Target, a type II toxin-antitoxin system PemK/MazF family toxin from Eggerthellaceae: MTASPEPLEVWLCRFRFLDAPEVKKVRPAVILEADEGALVAVAVKVTSHAPRDEPGEFEVADLVRAGLLRRSTVRCSQAIEMPFNDLIRRIGELAPADAAKLADGIREAGIARDA

Starting nanobody binder, numbered sequentially: QVQLQESGGGLVQPGGSLRLSCAASGFTFSKHFMYWVRQAPEKGLEWVSTIFRSGFIKYYKDSVKGRFTVSRDNAKNTLYLQMNSLKPEDAAQYYCATTVVEDGERVLYRGQGTQVTVSS

All structures and effects on binding described here are computed predictions, not laboratory measurements.

## Trial 1: positions 53, 56 and 100

Changing R to G at position 53, F to E at position 56 and V to H at position 100 gives a probable improvement in modelled binding. In the binder's CDR2, G53 keeps a backbone hydrogen bond to target E33 but loses arginine's bond to target A34. E56 only grazes target I111, A112 and R113, whereas phenylalanine rested against I106 and A112. In CDR3, H100 brushes target G37 and A38, as valine did.

Binder F33 gains contact with target V42, and binder S54 adds a backbone hydrogen bond to target E33. The loops may sit better, though no single change can be credited. This variant becomes the working design.

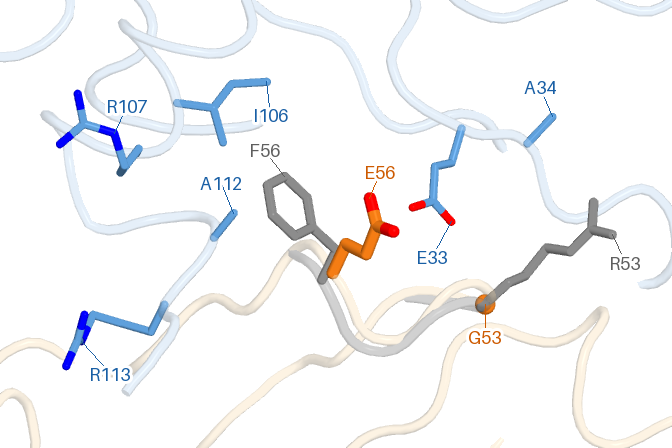
F to E at position 56 and R to G at position 53 near target E33, A34, I106 and A112, with old side chains gray, new ones orange and target residues blue. Throughout, dashed lines are the polar contacts of just the one model drawn; the description keeps to bonds found in a majority of the models.

## Trial 2: position 31

Versus the working design, K to D at position 31 is predicted to bind worse. This CDR1 lysine lightly touches target A34 and D35, and the variant cannot be placed reliably. Repulsion between the new carboxylate and target D35 is a plausible cause. Lysine stays.

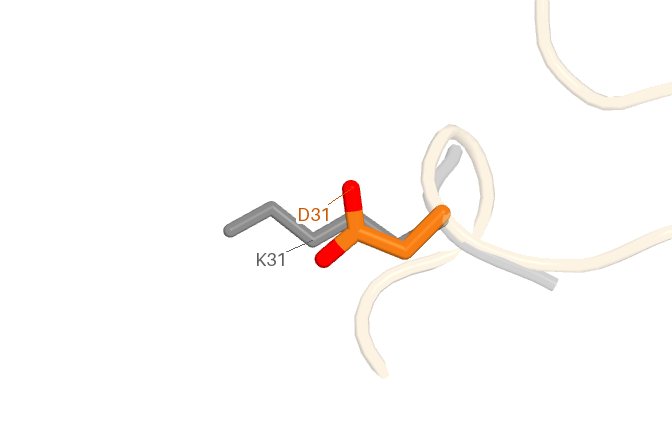
K to D at position 31, with no target residue close enough to be drawn.

## Trial 3: position 50

With T to R at position 50, the binder is expected to be on par with the working design. Threonine scarcely reaches target E81, while arginine forms a salt bridge with it. However, binder R106 loses its own bridge to E81 and bonds instead to the backbone of target A38 and L39. One ion pair seems simply to replace another, and the change is not kept.

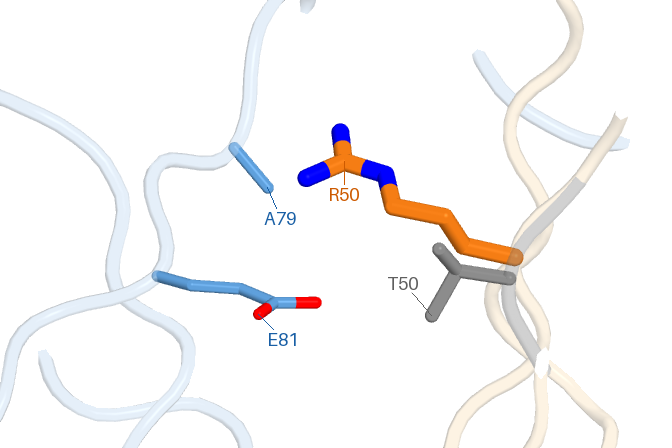
T to R at position 50, beside target A79 and E81.

## Trial 4: position 33

The prediction for F to S at position 33 is strongly affinity-reducing. This CDR1 phenylalanine lies against target E33, A34, D35, V40 and V42, and its backbone hydrogen-bonds to D35. Serine yields no dependable binding mode, probably because a small polar side chain cannot cover that surface. Phenylalanine is retained.

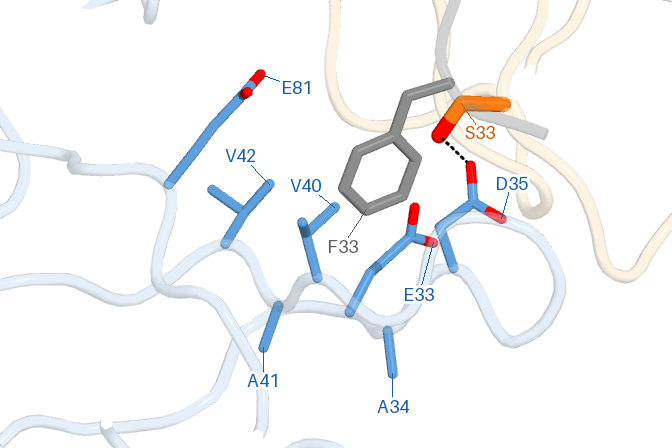
F to S at position 33, among target E33, A34, D35, V40 and V42.

## Trial 5: position 100

Against the working design, H to S at position 100 likely ties on predicted binding. Histidine only skims target G37 and A38, whereas serine hydrogen-bonds to the G37 backbone. Binder H32 meanwhile loses its hydrogen bond to target D35, which may cancel the gain. Histidine stays.

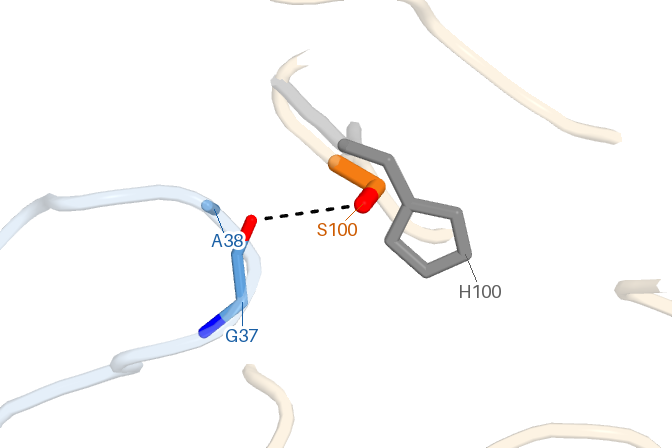
H to S at position 100, beside target G37 and A38.

## Trial 6: position 54

S to A at position 54 is a probable wash for computed binding. Alanine keeps the backbone hydrogen bond to target E33 but lacks the hydroxyl that also bonded to it. Binder F52 loses contact with target E81, and binder I57 and K58 lose their interactions with target I111. These contacts appear dispensable here, but the change is not adopted.

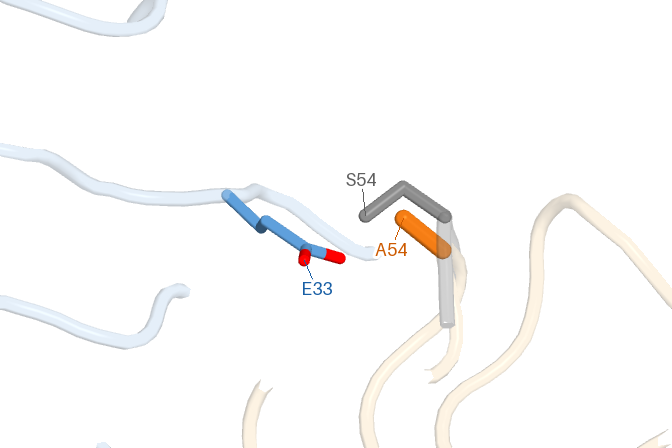
S to A at position 54, beside target E33.

## Trial 7: position 100

Versus the working design, H to I at position 100 is predicted to bind far worse. Histidine's light contact with target G37 and A38 gives way to a complex with no reliable arrangement. The contacts do not explain so large a loss, particularly as the similar valine occupies this position in the starting design. The change is dropped.

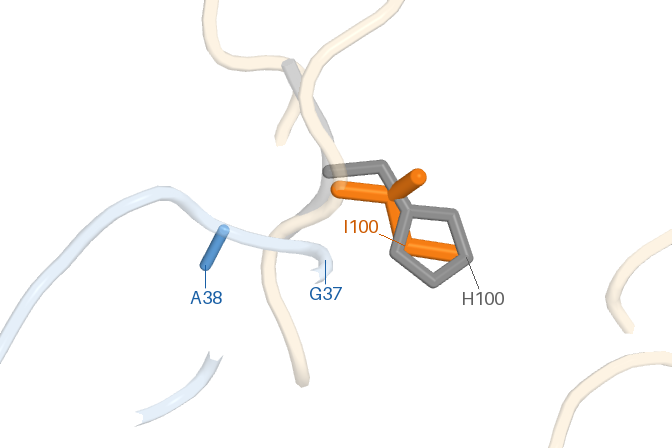
H to I at position 100, near target G37 and A38.

## Trial 8: position 33

F to H at position 33 is expected to make a far poorer binder than the working design. No trustworthy placement emerges. Histidine keeps a flat ring, but it is smaller and more polar than phenylalanine and presumably suits target V40 and V42 less well. Phenylalanine remains.

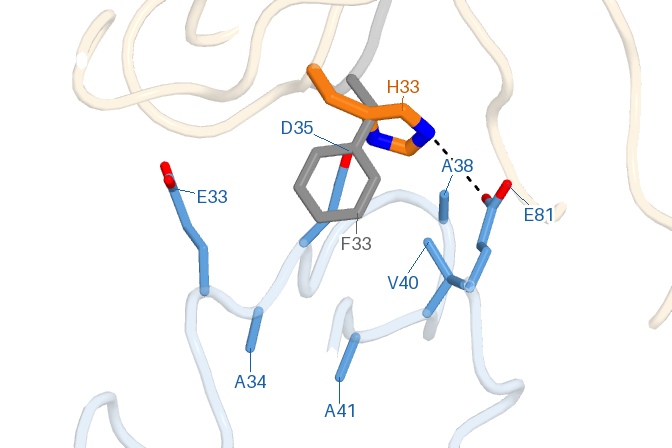
F to H at position 33, among target E33, A34, D35, V40 and A41.

## Trial 9: positions 54, 100 and 101

Together, S to L at position 54, H to I at position 100 and V to L at position 101 are predicted to be strongly affinity-reducing. In the working design, S54 bonds to target E33, while V101 nestles against target A38 and L39 and pairs backbone to backbone with G37. The variant's contacts are uncertain. Isoleucine at position 100 could alone account for the loss, as in trial 7, so neither leucine can be judged. None is kept.

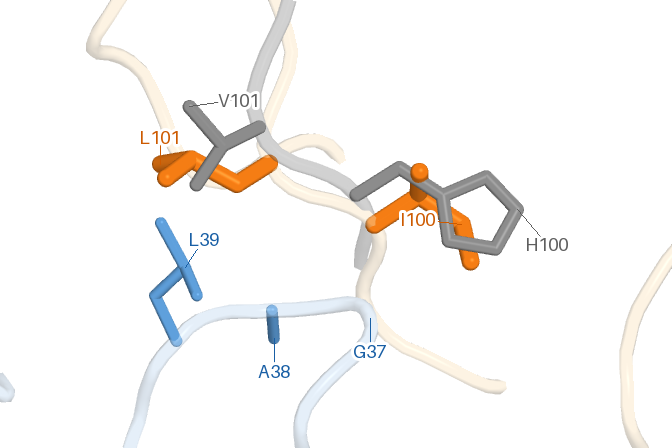
V to L at position 101 and H to I at position 100, beside target G37, A38 and L39.

## Trial 10: positions 33, 57 and 100

Against the working design, combining F to H at position 33, I to K at position 57 and H to N at position 100 likely loses heavily on predicted binding. No clear binding mode remains. Lysine puts a charge where binder I57 meets target L32, E33 and I111, a largely nonpolar patch, while asparagine replaces a marginal contact. Histidine at position 33 is already damaging alone, so the other effects are unresolved. All are discarded.

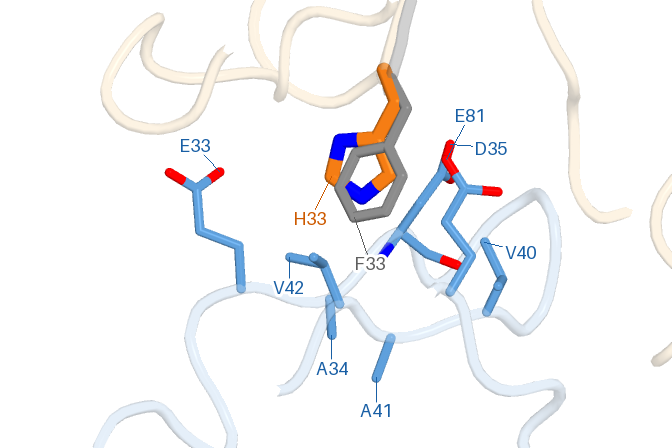
F to H at position 33, laid onto the earlier design's pose near target E33, D35, V40 and V42.

## Trial 11: position 106

R to H at position 106 is a probable large impairment of modelled binding. This CDR3 arginine lies against target V40 and forms a salt bridge with target E81. Histidine, shorter and mostly uncharged, probably cannot do the same, and the variant's docking is uncertain. Arginine stays.

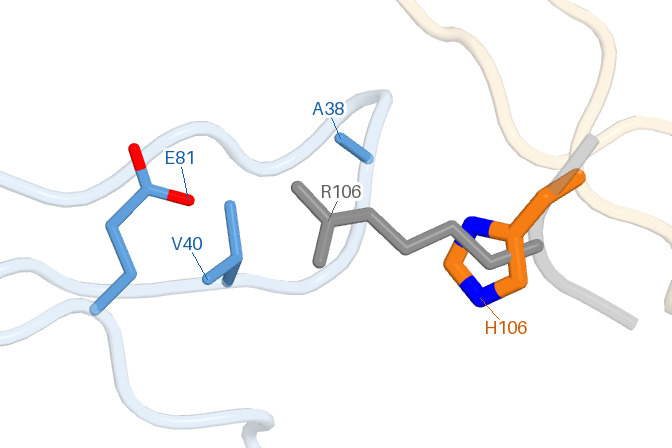
R to H at position 106, near target A38, V40 and E81.

## Trial 12: position 52

Versus the working design, F to T at position 52 is predicted to bind far better. Phenylalanine leans on target V42 and E81, whereas threonine sits against target E33 and hydrogen-bonds to it. Binder Y59 now reaches target V42. A small hydroxyl-bearing residue seems to suit this acidic stretch, while tyrosine takes over the nonpolar contact. The change joins the working design.

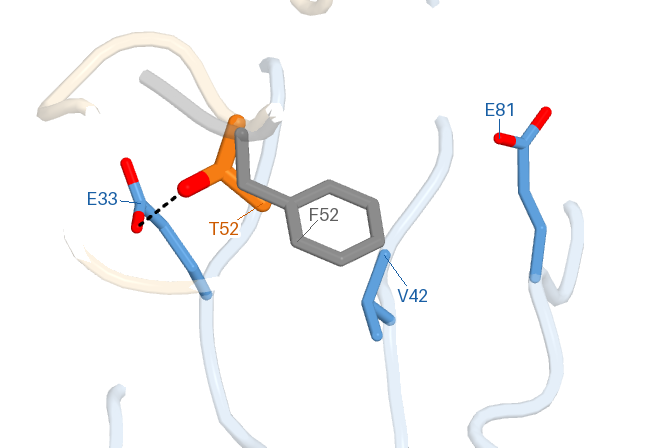
F to T at position 52, among target E33, V42 and E81.

## Trial 13: position 33

With F to L at position 33, the binder is expected to be far poorer than the working design. Leucine keeps the backbone bond to target D35 and contact with D35, V40 and V42, but no longer covers E33, A34 or A41. Binder H32 lets go of target D35, and binder G53 loses its bond to target E33, although binder T52 gains contact with target V42. The ring may therefore help position its neighbours, and it is retained.

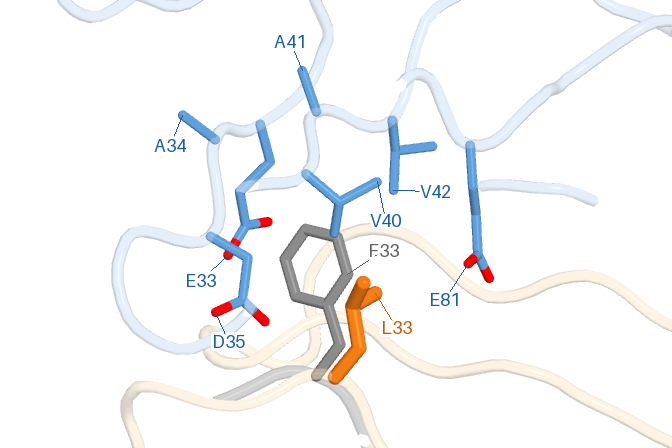
F to L at position 33, among target E33, A34, D35, V40, A41 and V42.

## Trial 14: position 58

The prediction for K to S at position 58 is affinity-enhancing. Lysine forms a backbone-to-backbone hydrogen bond with target I111 and lies against target R113, while serine merely grazes I111. Removing a positive charge next to that arginine may outweigh the lost bond. Serine is carried forward.

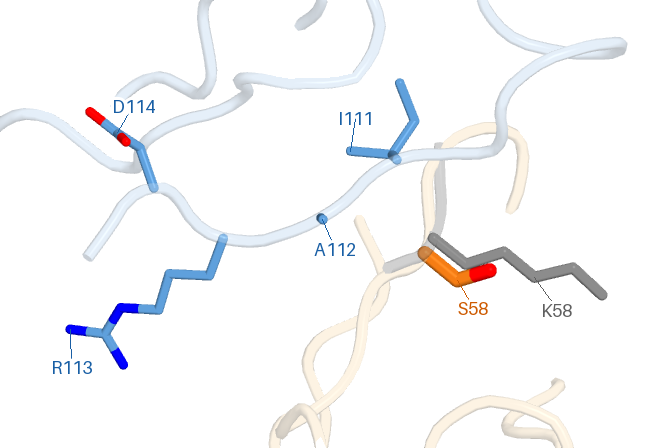
K to S at position 58, near target I111, A112, R113 and D114.

## Trial 15: position 106

Against the working design, R to A at position 106 likely loses by a wide margin on predicted binding. The arginine now hydrogen-bonds to the backbone of target A38 and L39. A methyl group cannot supply those bonds, which may explain why the variant finds no convincing placement. Arginine is kept.

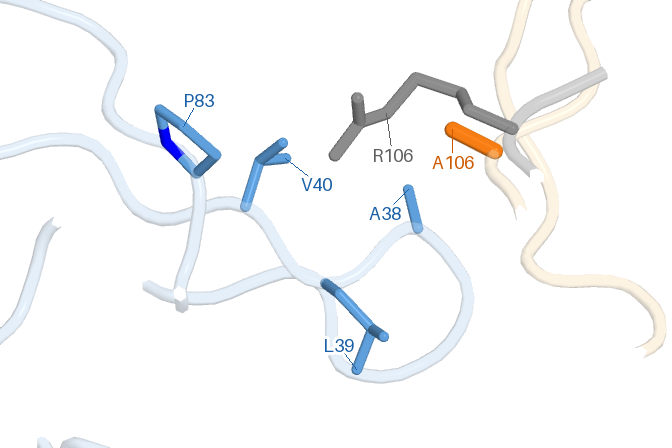
R to A at position 106, laid onto the earlier design's pose near target A38, L39, V40 and P83.

## Trial 16: position 33

F to V at position 33 is a probable impairment of computed binding. Valine preserves the backbone bond to target D35, but its packing shrinks to target V40. Binder H32 leaves target D35, and binder V101 loses its bond to target G37. New hydrogen bonds from binder K31 and H32 to the target backbone around G37 may soften the loss. Phenylalanine stays.

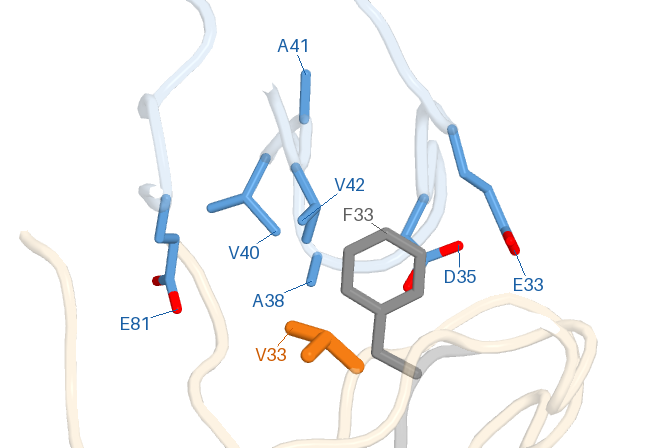
F to V at position 33, among target E33, D35, A38, V40 and V42.

## Trial 17: position 59

Versus the working design, Y to L at position 59 is predicted to bind about equally well. Leucine maintains tyrosine's contact with target V42 and also reaches target I111, suggesting that nonpolar bulk suffices without a ring. The change is not adopted.

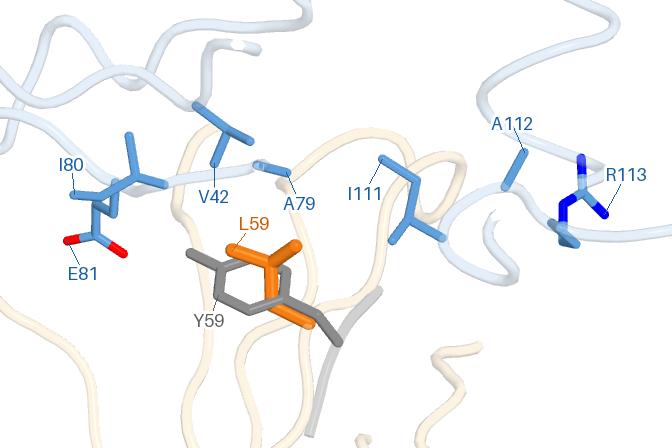
Y to L at position 59, near target V42, A79, E81 and I111.

## The best design and what the predictions favor

The best design emerges from trial 14 and is predicted to bind far better than the start. It carries F to T at position 52, R to G at position 53, F to E at position 56, K to S at position 58 and V to H at position 100.

Final sequence: QVQLQESGGGLVQPGGSLRLSCAASGFTFSKHFMYWVRQAPEKGLEWVSTITGSGEISYYKDSVKGRFTVSRDNAKNTLYLQMNSLKPEDAAQYYCATTHVEDGERVLYRGQGTQVTVSS

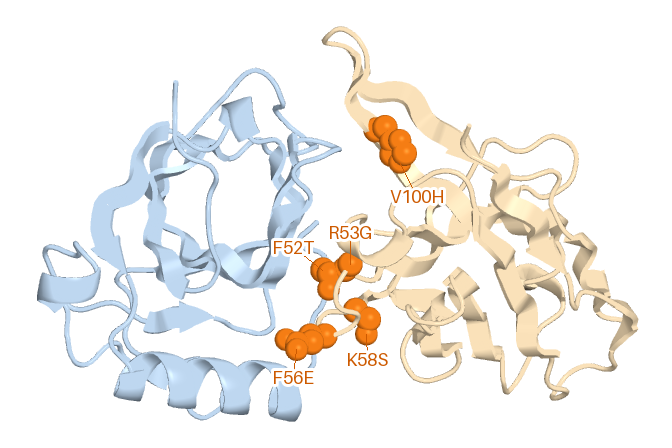
The whole final complex, with the target pale blue, the binder pale orange and side chains that differ from the start as orange spheres.

The predictions favor a binder that grips the target's strands and intervening loop from L32 to V42. Binder F33 supplies a broad nonpolar ring that no tested replacement matches, and binder R106 supplies a long hydrogen-bond donor for the loop backbone. Polar partners meet the target's acids: binder T52 at E33, H32 at D35 and Y35 at E81, although only T52 is tested directly. Binder I57 and V101 add nonpolar contacts but are never varied alone. There is latitude for serine or alanine at position 54, tyrosine or leucine at 59, and histidine or serine at 100.

In the binder, the predictions argue against smaller or more polar residues at 33, shorter ones at 106, phenylalanine at 52, isoleucine at 100, and like charges facing the target, as with aspartate at 31 or lysine at 58.